Q: Which surface of the target does this binder cover? The target is an ABC transporter ATPase from Saprospiraceae, possibly one domain of it, and the binder is a nanobody.
Target sequence: MRNLLAFPDESRVWIYQADRPFEDGDIPKINADIESFCTQWTSHNHELKAIGGVMHDLFVVLVVDETNSSASGCSIDKSVSFVKSLELKYGRKLLERNNVAWLDQDEQLQITPLACLKAVVESGRVKMDTRVFDNLVTTRKDYISRWTVPLGESWMKRFVK
Starting nanobody: QVQLQESGGGLVEAGGSLRLSCLGSGLVSGLEEVGWFRQAPGKEREFVASIYWKGGSTNYADSVKGRFTISRDNAKNTVYLQMSSLKPEDTAVYYCAGYNSRINLVWGQGTQVTVSS

The two are predicted to dock like this:
């Protein structure tokens, strides 16, 4: 159950990109595992709310609302431990930051190693106005507005000079 | 490609009512959640109400609870915001937005609501 739009703007967001898309048959199971984790995570604090899901068959996204909680800060170690369990269960790498996801001119998702981004730009497959996924957004506000941005407006432009 | 189009905005006296419509085209029938946001002059865009397409569960900002009702008509691919007991502080541009697991949030162009005192 996702209530993303009702979460406060300042809610924390964590985005974990897989090294390749999840299998279609696994996605319902991954979503169930995420729901179970979010339930367990918040079971001891009625003021803490969390949701998550698989997006684009590629990303694990977690959203946490701490605005009414007396306990400050979500433990990144808890989310990292959970994501490691998904890596083992589903045979994916989720903690690496080595790939850029982007949308081609047909709005189809593409994945390119960051080390190859310059070459892909030089070939013309990717341009400065190509929309890339900025997985470093940290708030629900930025997630809904800036998860995809033009390459030229992203932190990744420095790799293509 | 999903497109959203708002309609139903206008000028209304305080205490009055308006109904906003958000008509979807393209793939909107596959959207998981659709909501209304608003932006008053000089302020940040803020959440107003949302509805899940499947099951129809709803959420409201505290400032509009009891006055606004969100609903949907699946056959017309349309989401409504019924606004009643309107106040001058409800004056804003109202936007609809929606997403699913394969589509990042899509925004409409907005419709102006002006509540006079």

A: It covers the target's N-terminal segment, from Met1 to Ala6, along with a strand and loop around Met55, His56 and Asp57 and a helix carrying Lys141 and Ile144. The middle is oily, with Leu5 at its heart, and the rim is polar or charged. Residue numbers simply count along each chain. The structures are models and the effects on binding are estimates made from them; no experiment has tested either.

Q: How does the starting nanobody hold on?

A: In the model, its Tyr99 and Leu105, both in CDR3, and its framework residues Phe37 and Phe47 lie against the target's Leu5. Around them, binder Glu33 hydrogen-bonds to the backbone of target Leu4, Glu44 forms a salt bridge with Lys141, and Arg102 forms one with Asp57. This design is the first reference.

Q: Step 1 is G35D/N100L, one edit in CDR1 and one in CDR3. What does G35D/N100L do to the predicted strength of the complex?

A: It weakens it greatly, by prediction. Gly35 lies lightly against target Leu5, and Asn100 lightly against Met55. With both replaced, the model no longer places the binder with any confidence. A charged Asp beside oily Leu5 is a likely culprit, but this pair can't separate the two edits. The reference stays as it was.

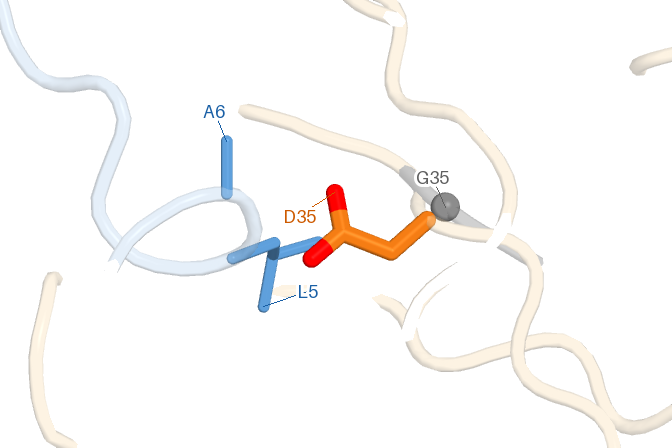
G35D laid onto the earlier design's pose, with the old side chain in gray, the new one in orange and the target's Leu5 and Ala6 in blue. Dashes in these pictures mark polar contacts in a single prediction; the text follows the consensus of the predictions, so the two can differ.

Q: Step 2 is Y99V, in the middle of CDR3. What is your best estimate: does Y99V strengthen, weaken or preserve binding to the target?

A: It weakens it, by this estimate, and by a wide margin. Tyr99 rests on target Leu4 and Leu5, and with Val there the modelled pose becomes unreliable. Val is still oily, so the probable loss is the broad aromatic surface. Tyr99 stays in the reference.

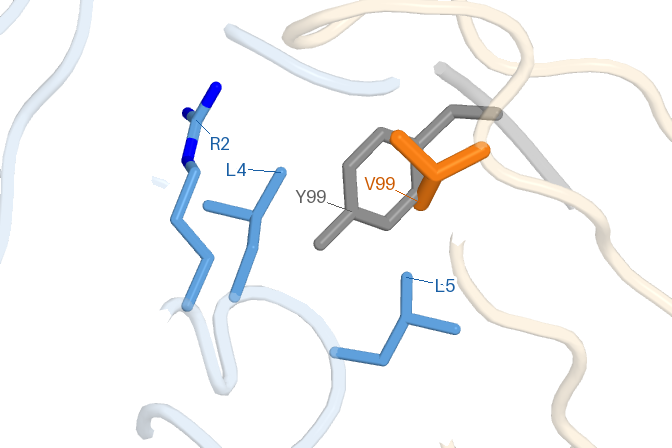
Y99V laid onto the earlier design's pose, near the target's Arg2, Leu4 and Leu5.

Q: Step 3 is G35D on its own, without N100L. What is its expected binding outcome?

A: Probably much diminished binding. Asp35 alone is enough to cost the model its confident placement, where Gly35 had sat lightly by target Leu5. That fits the idea that added bulk and negative charge don't suit this spot. It also means that step 1 says little about N100L. Gly35 remains.

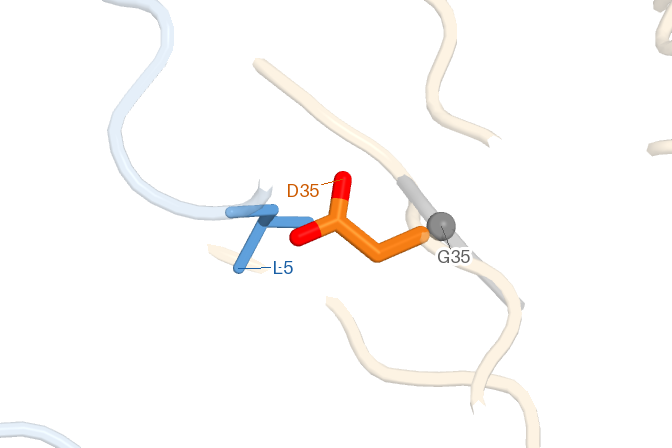
G35D laid onto the earlier design's pose, beside the target's Leu5.

Q: Step 4 is N104G/L105V, two neighbors in CDR3 that both become smaller. Is this variant expected to keep, gain or lose binding to the target?

A: It is likely to gain binding, and it becomes the new reference. On paper it gives things up: Asn104 had a hydrogen bond to target His56 and contact with Trp147, while Gly104 only grazes Met55 and His56. Leu105 touched Leu5 and Ile144, and Val105 keeps only Ile144. Elsewhere, though, Phe37 now reaches Ile144, and Tyr99 reaches Met1 and Met55. Perhaps the smaller side chains let their neighbors settle closer. The two edits came together, so neither can claim the gain.

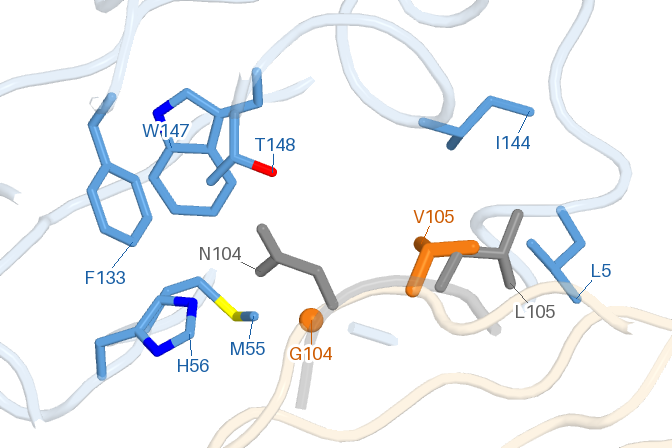
N104G/L105V, with the target's Leu5, Met55, His56, Phe133, Ile144, Trp147 and Thr148.

Q: Step 5 is Y52E, which puts an acid in place of an aromatic ring in CDR2. What does Y52E do to the predicted strength of the complex?

A: Nothing notable, by prediction. Tyr52 lies against target Arg2. Glu52 still touches Arg2 and adds a salt bridge with it. Opposite charges suit each other, but the new attraction may only make up for the lost ring. The reference keeps Tyr52.

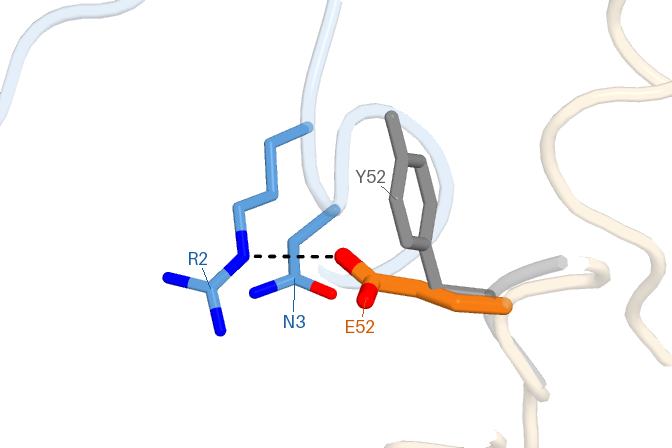
Y52E, with the target's Arg2 and Asn3.

Q: Step 6 is E32Q, in CDR1, which removes a negative charge but keeps nearly the same size. Does E32Q strengthen, weaken or preserve binding, by your best estimate?

A: It preserves it, by this estimate. The Glu32 side chain hydrogen-bonds to the backbone of target Met1, while Gln32 makes only light contact there. Losing that bond without visible cost suggests that it contributes little. Glu32 stays.

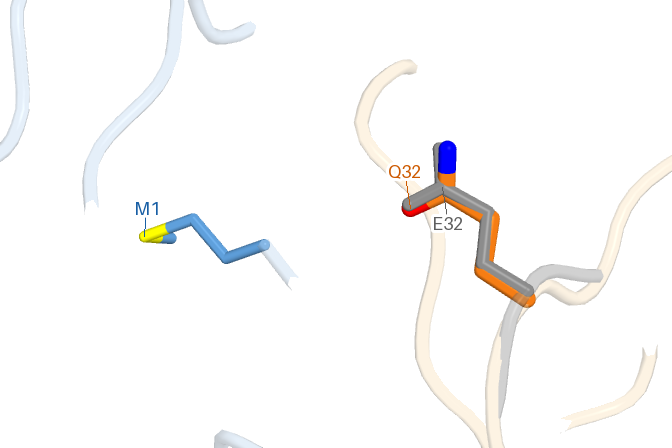
E32Q, with the target's Met1.

Q: Step 7 is S50T/S101Y, a slightly larger residue in CDR2 and a much larger one in CDR3. What is the expected binding outcome of S50T/S101Y?

A: Probably diminished binding. The contacts don't explain why. Thr50 touches target Leu5 more firmly than Ser50 did, and Tyr101 keeps both the contact with Met55 and the backbone-to-backbone hydrogen bond with His56. Glu32 loses its bond to Met1, but step 6 suggests that this matters little. The blame can't be divided between the edits, and neither is kept.

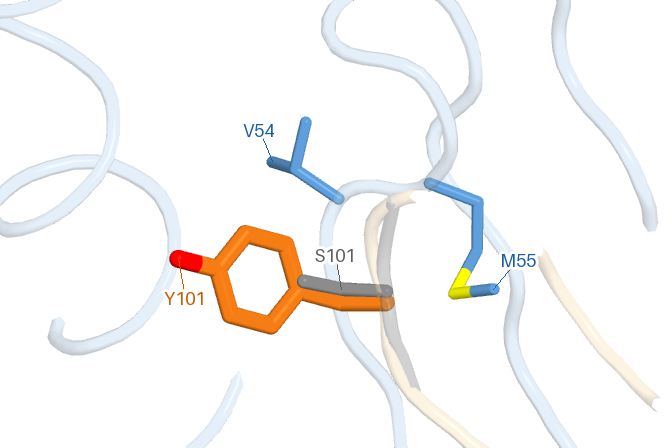
S101Y, with the target's Val54 and Met55.

Q: Step 8 is A97V, at the start of CDR3, a small oily residue exchanged for a larger one. Is the A97V variant expected to keep, gain or lose binding to the target?

A: It is likely to gain binding. Ala97 only brushes target Leu5, whereas Val97 sits firmly against it, and Ser50 now does too. Extra nonpolar surface against an oily residue is the likely reason. A97V joins N104G/L105V in the reference.

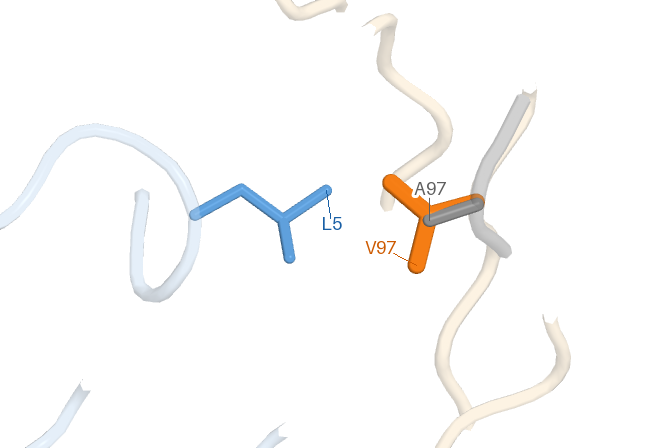
A97V, with the target's Leu5.

Q: Step 9 tries Y52E again, now that Val97 is in place. What does it do to the predicted strength of the complex?

A: Again, nothing notable, by prediction. Glu52 keeps Tyr52's contact with target Arg2. This time the model shows a hydrogen bond to the backbone of Asn3 rather than a salt bridge. The polar partner changes but the outcome doesn't, so position 52 seems to accept either residue. Tyr52 stays.

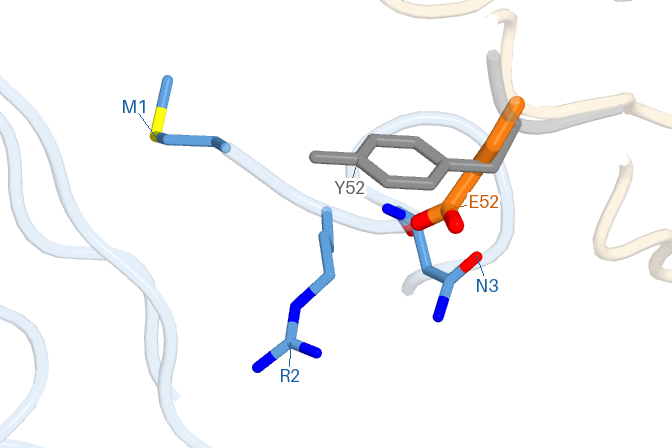
Y52E in the updated reference, with the target's Met1, Arg2 and Asn3.

Q: Step 10 is S57G/S101Q, which removes a side chain in CDR2 and lengthens one in CDR3. Could you estimate whether S57G/S101Q strengthens, weakens or preserves binding?

A: It weakens it, by this estimate. Ser57 has light contact with target Arg2 and Asn3, and Gly57 has none that lasts. Gln101 gains contact with Met55 and keeps the backbone-to-backbone bond with His56. Tyr52 picks up hydrogen bonds to Asn3, while Glu33 loses its bond to the Asn3 backbone. Such a mixed balance doesn't settle the cause, nor say which edit matters more. Both serines stay.

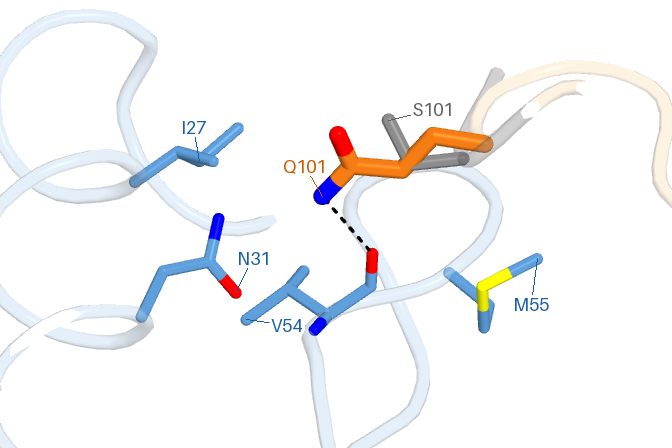
S101Q, with the target's Ile27, Asn31, Val54 and Met55.

Q: Step 11 is S50Y/G104M, with a large side chain replacing a small one in CDR2 and another in CDR3. What is its expected binding outcome?

A: Probably much diminished binding. Ser50 sits against target Leu5, and Gly104 lies lightly by Met55 and His56. With Tyr50 and Met104, the model loses its confident placement. Both additions are bulky, so crowding is a fair inference, though either one could be responsible. The reference is unchanged.

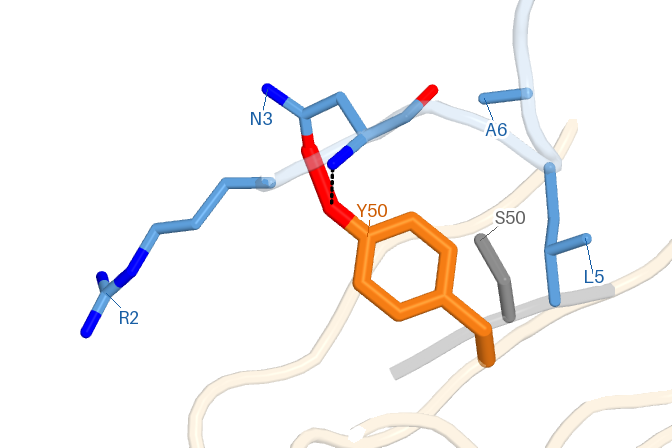
S50Y, with the target's Arg2, Asn3, Leu5 and Ala6.

Q: Step 12 is V34M/N59Q, modest changes in CDR1 and CDR2. Is V34M/N59Q expected to keep, gain or lose binding to the target?

A: It is likely to keep it. Met34 touches target Leu5 as lightly as Val34 did. Asn59 hydrogen-bonds to Asn3 and lies on Ala6; Gln59 loses the bond but rests on both residues. That retained contact may be why little changes. Glu32 also loses its bond to Met1, again at no clear cost. Neither edit is carried forward.

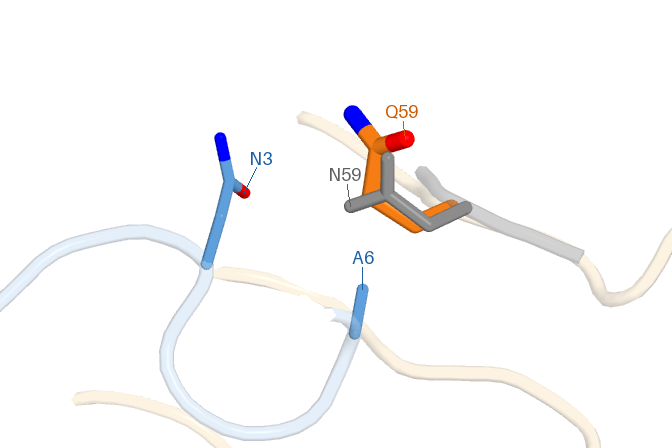
N59Q, with the target's Asn3 and Ala6.

Q: Step 13 is E33Q/Y52F. One edit removes a charge in CDR1, the other a hydroxyl in CDR2. What do they do to the predicted strength of the complex?

A: They weaken it greatly, by prediction. Glu33 touches target Asn3 and Leu5 and hydrogen-bonds to the backbone of Asn3 and Leu4. Gln33 keeps the touch but loses those bonds. Phe52 still covers Arg2 and adds Asn3. The lost bonds at position 33 are the most visible damage, but the edits were made together, so that remains an inference. Glu33 and Tyr52 stay.

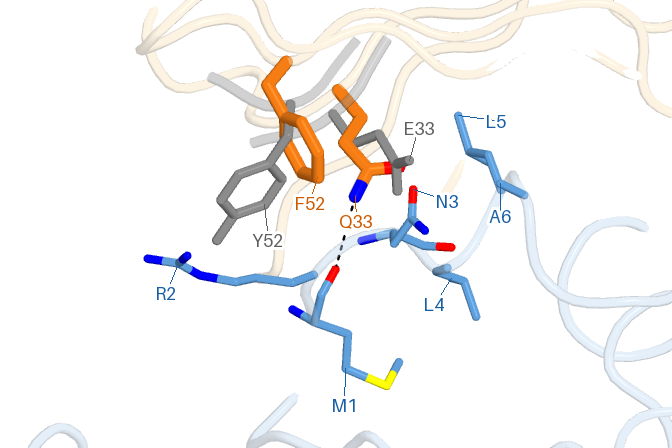
E33Q/Y52F, with the target's Met1, Arg2, Asn3, Leu4, Leu5 and Ala6.

Q: Step 14 is V28R, which puts a positive charge in CDR1. Does V28R strengthen, weaken or preserve binding, by your best estimate?

A: It preserves it, by this estimate. Neither Val28 nor Arg28 has lasting contact with the target, which probably explains the flat result. The reference keeps Val28.

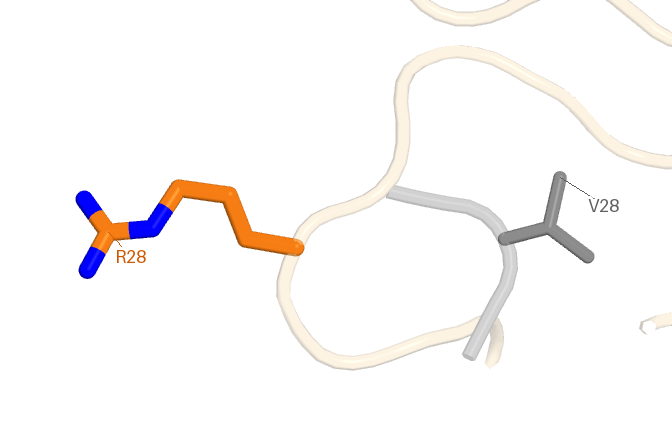
V28R, with the old binder laid onto the new pose and no target residue close enough to be drawn.

Q: Step 15 is E33F/I103Y, which brings an aromatic ring into CDR1 and another into CDR3. What is the expected binding outcome of E33F/I103Y?

A: Probably much diminished binding. Phe33 can't replace the side-chain hydrogen bonds that Glu33 makes to the backbone of target Asn3 and Leu4, and the model no longer finds a dependable pose. Ile103 only skims His56, so the change at 33 looks the more serious, though the pair doesn't prove it. Both original residues stay.

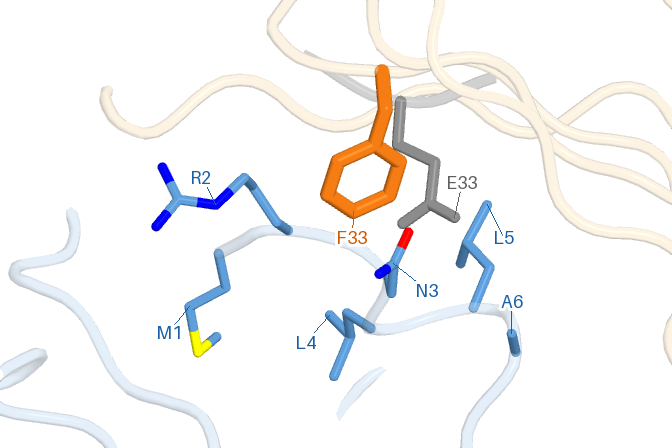
E33F, with the target's Met1, Arg2, Asn3, Leu4, Leu5 and Ala6.

Q: Step 16 is V34M/Y99W, with a longer oily residue in CDR1 and a larger aromatic one in CDR3. Is this variant expected to keep, gain or lose binding to the target?

A: It is likely to gain binding, and both edits enter the reference. Tyr99 touches target Met1 and Leu4 and hydrogen-bonds to the Met1 backbone. Trp99 gives up that bond but spreads over Met1, Leu4, Leu5 and Met55. Glu32 and Glu33 each lose a backbone bond, to Met1 and Asn3. The wider aromatic contact probably outweighs these losses. Met34 still touches Leu5 only lightly, but its share isn't isolated.

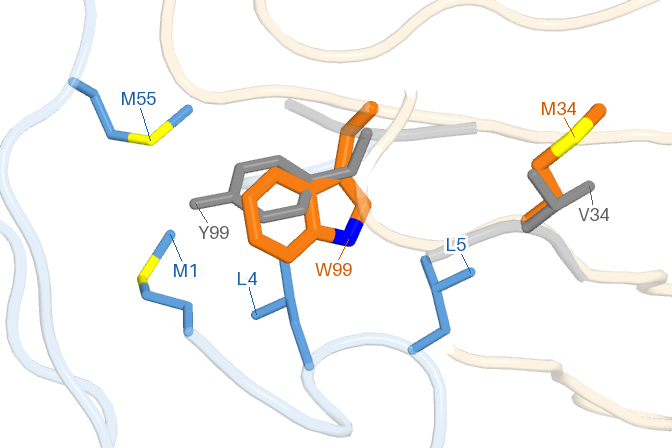
V34M/Y99W, with the target's Met1, Leu4, Leu5 and Met55.

Q: Which design is the best overall, then?

A: It is the one carrying N104G/L105V, A97V and V34M/Y99W, and its predicted binding is far better than the starting design's.
Best design: QVQLQESGGGLVEAGGSLRLSCLGSGLVSGLEEMGWFRQAPGKEREFVASIYWKGGSTNYADSVKGRFTISRDNAKNTVYLQMSSLKPEDTAVYYCVGWNSRIGVVWGQGTQVTVSS

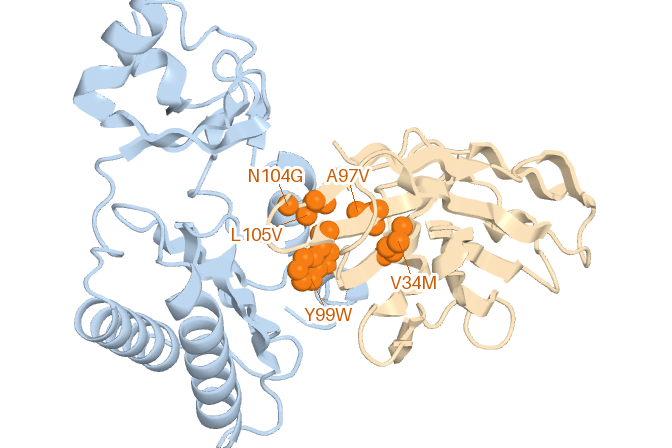
The whole final complex, with the target in pale blue, the binder in pale orange and the side chains that differ from the start as orange spheres.

Q: What does this target want from a binder?

A: The predictions favor an oily, aromatic center set against target Leu5. Position 99 needs a broad aromatic residue: Val fails badly there, and Trp, tested alongside V34M, does better than Tyr. Position 97 favors Val over Ala. At 104 and 105, the small pair Gly and Val does well together.

Around that center, Glu33 looks worth keeping for its hydrogen bonds to the target's N-terminal backbone, since both variants that replace it fall far behind, though each carried a second edit. Gly35 should not become Asp. Ser50 and Ser101 are best left small, with some doubt, because every larger residue tried there came in a losing pair.

Other places are more forgiving. Position 52 accepts Tyr or Glu beside target Arg2, position 32 accepts Gln, and position 28 lies clear of the target. The salt bridge between binder Glu44 and target Lys141 persists in the final model, but no edit tests it. What to avoid, on these predictions, is charge pressed against Leu5, bulk where the binder is small, and the loss of the aromatic residue at 99.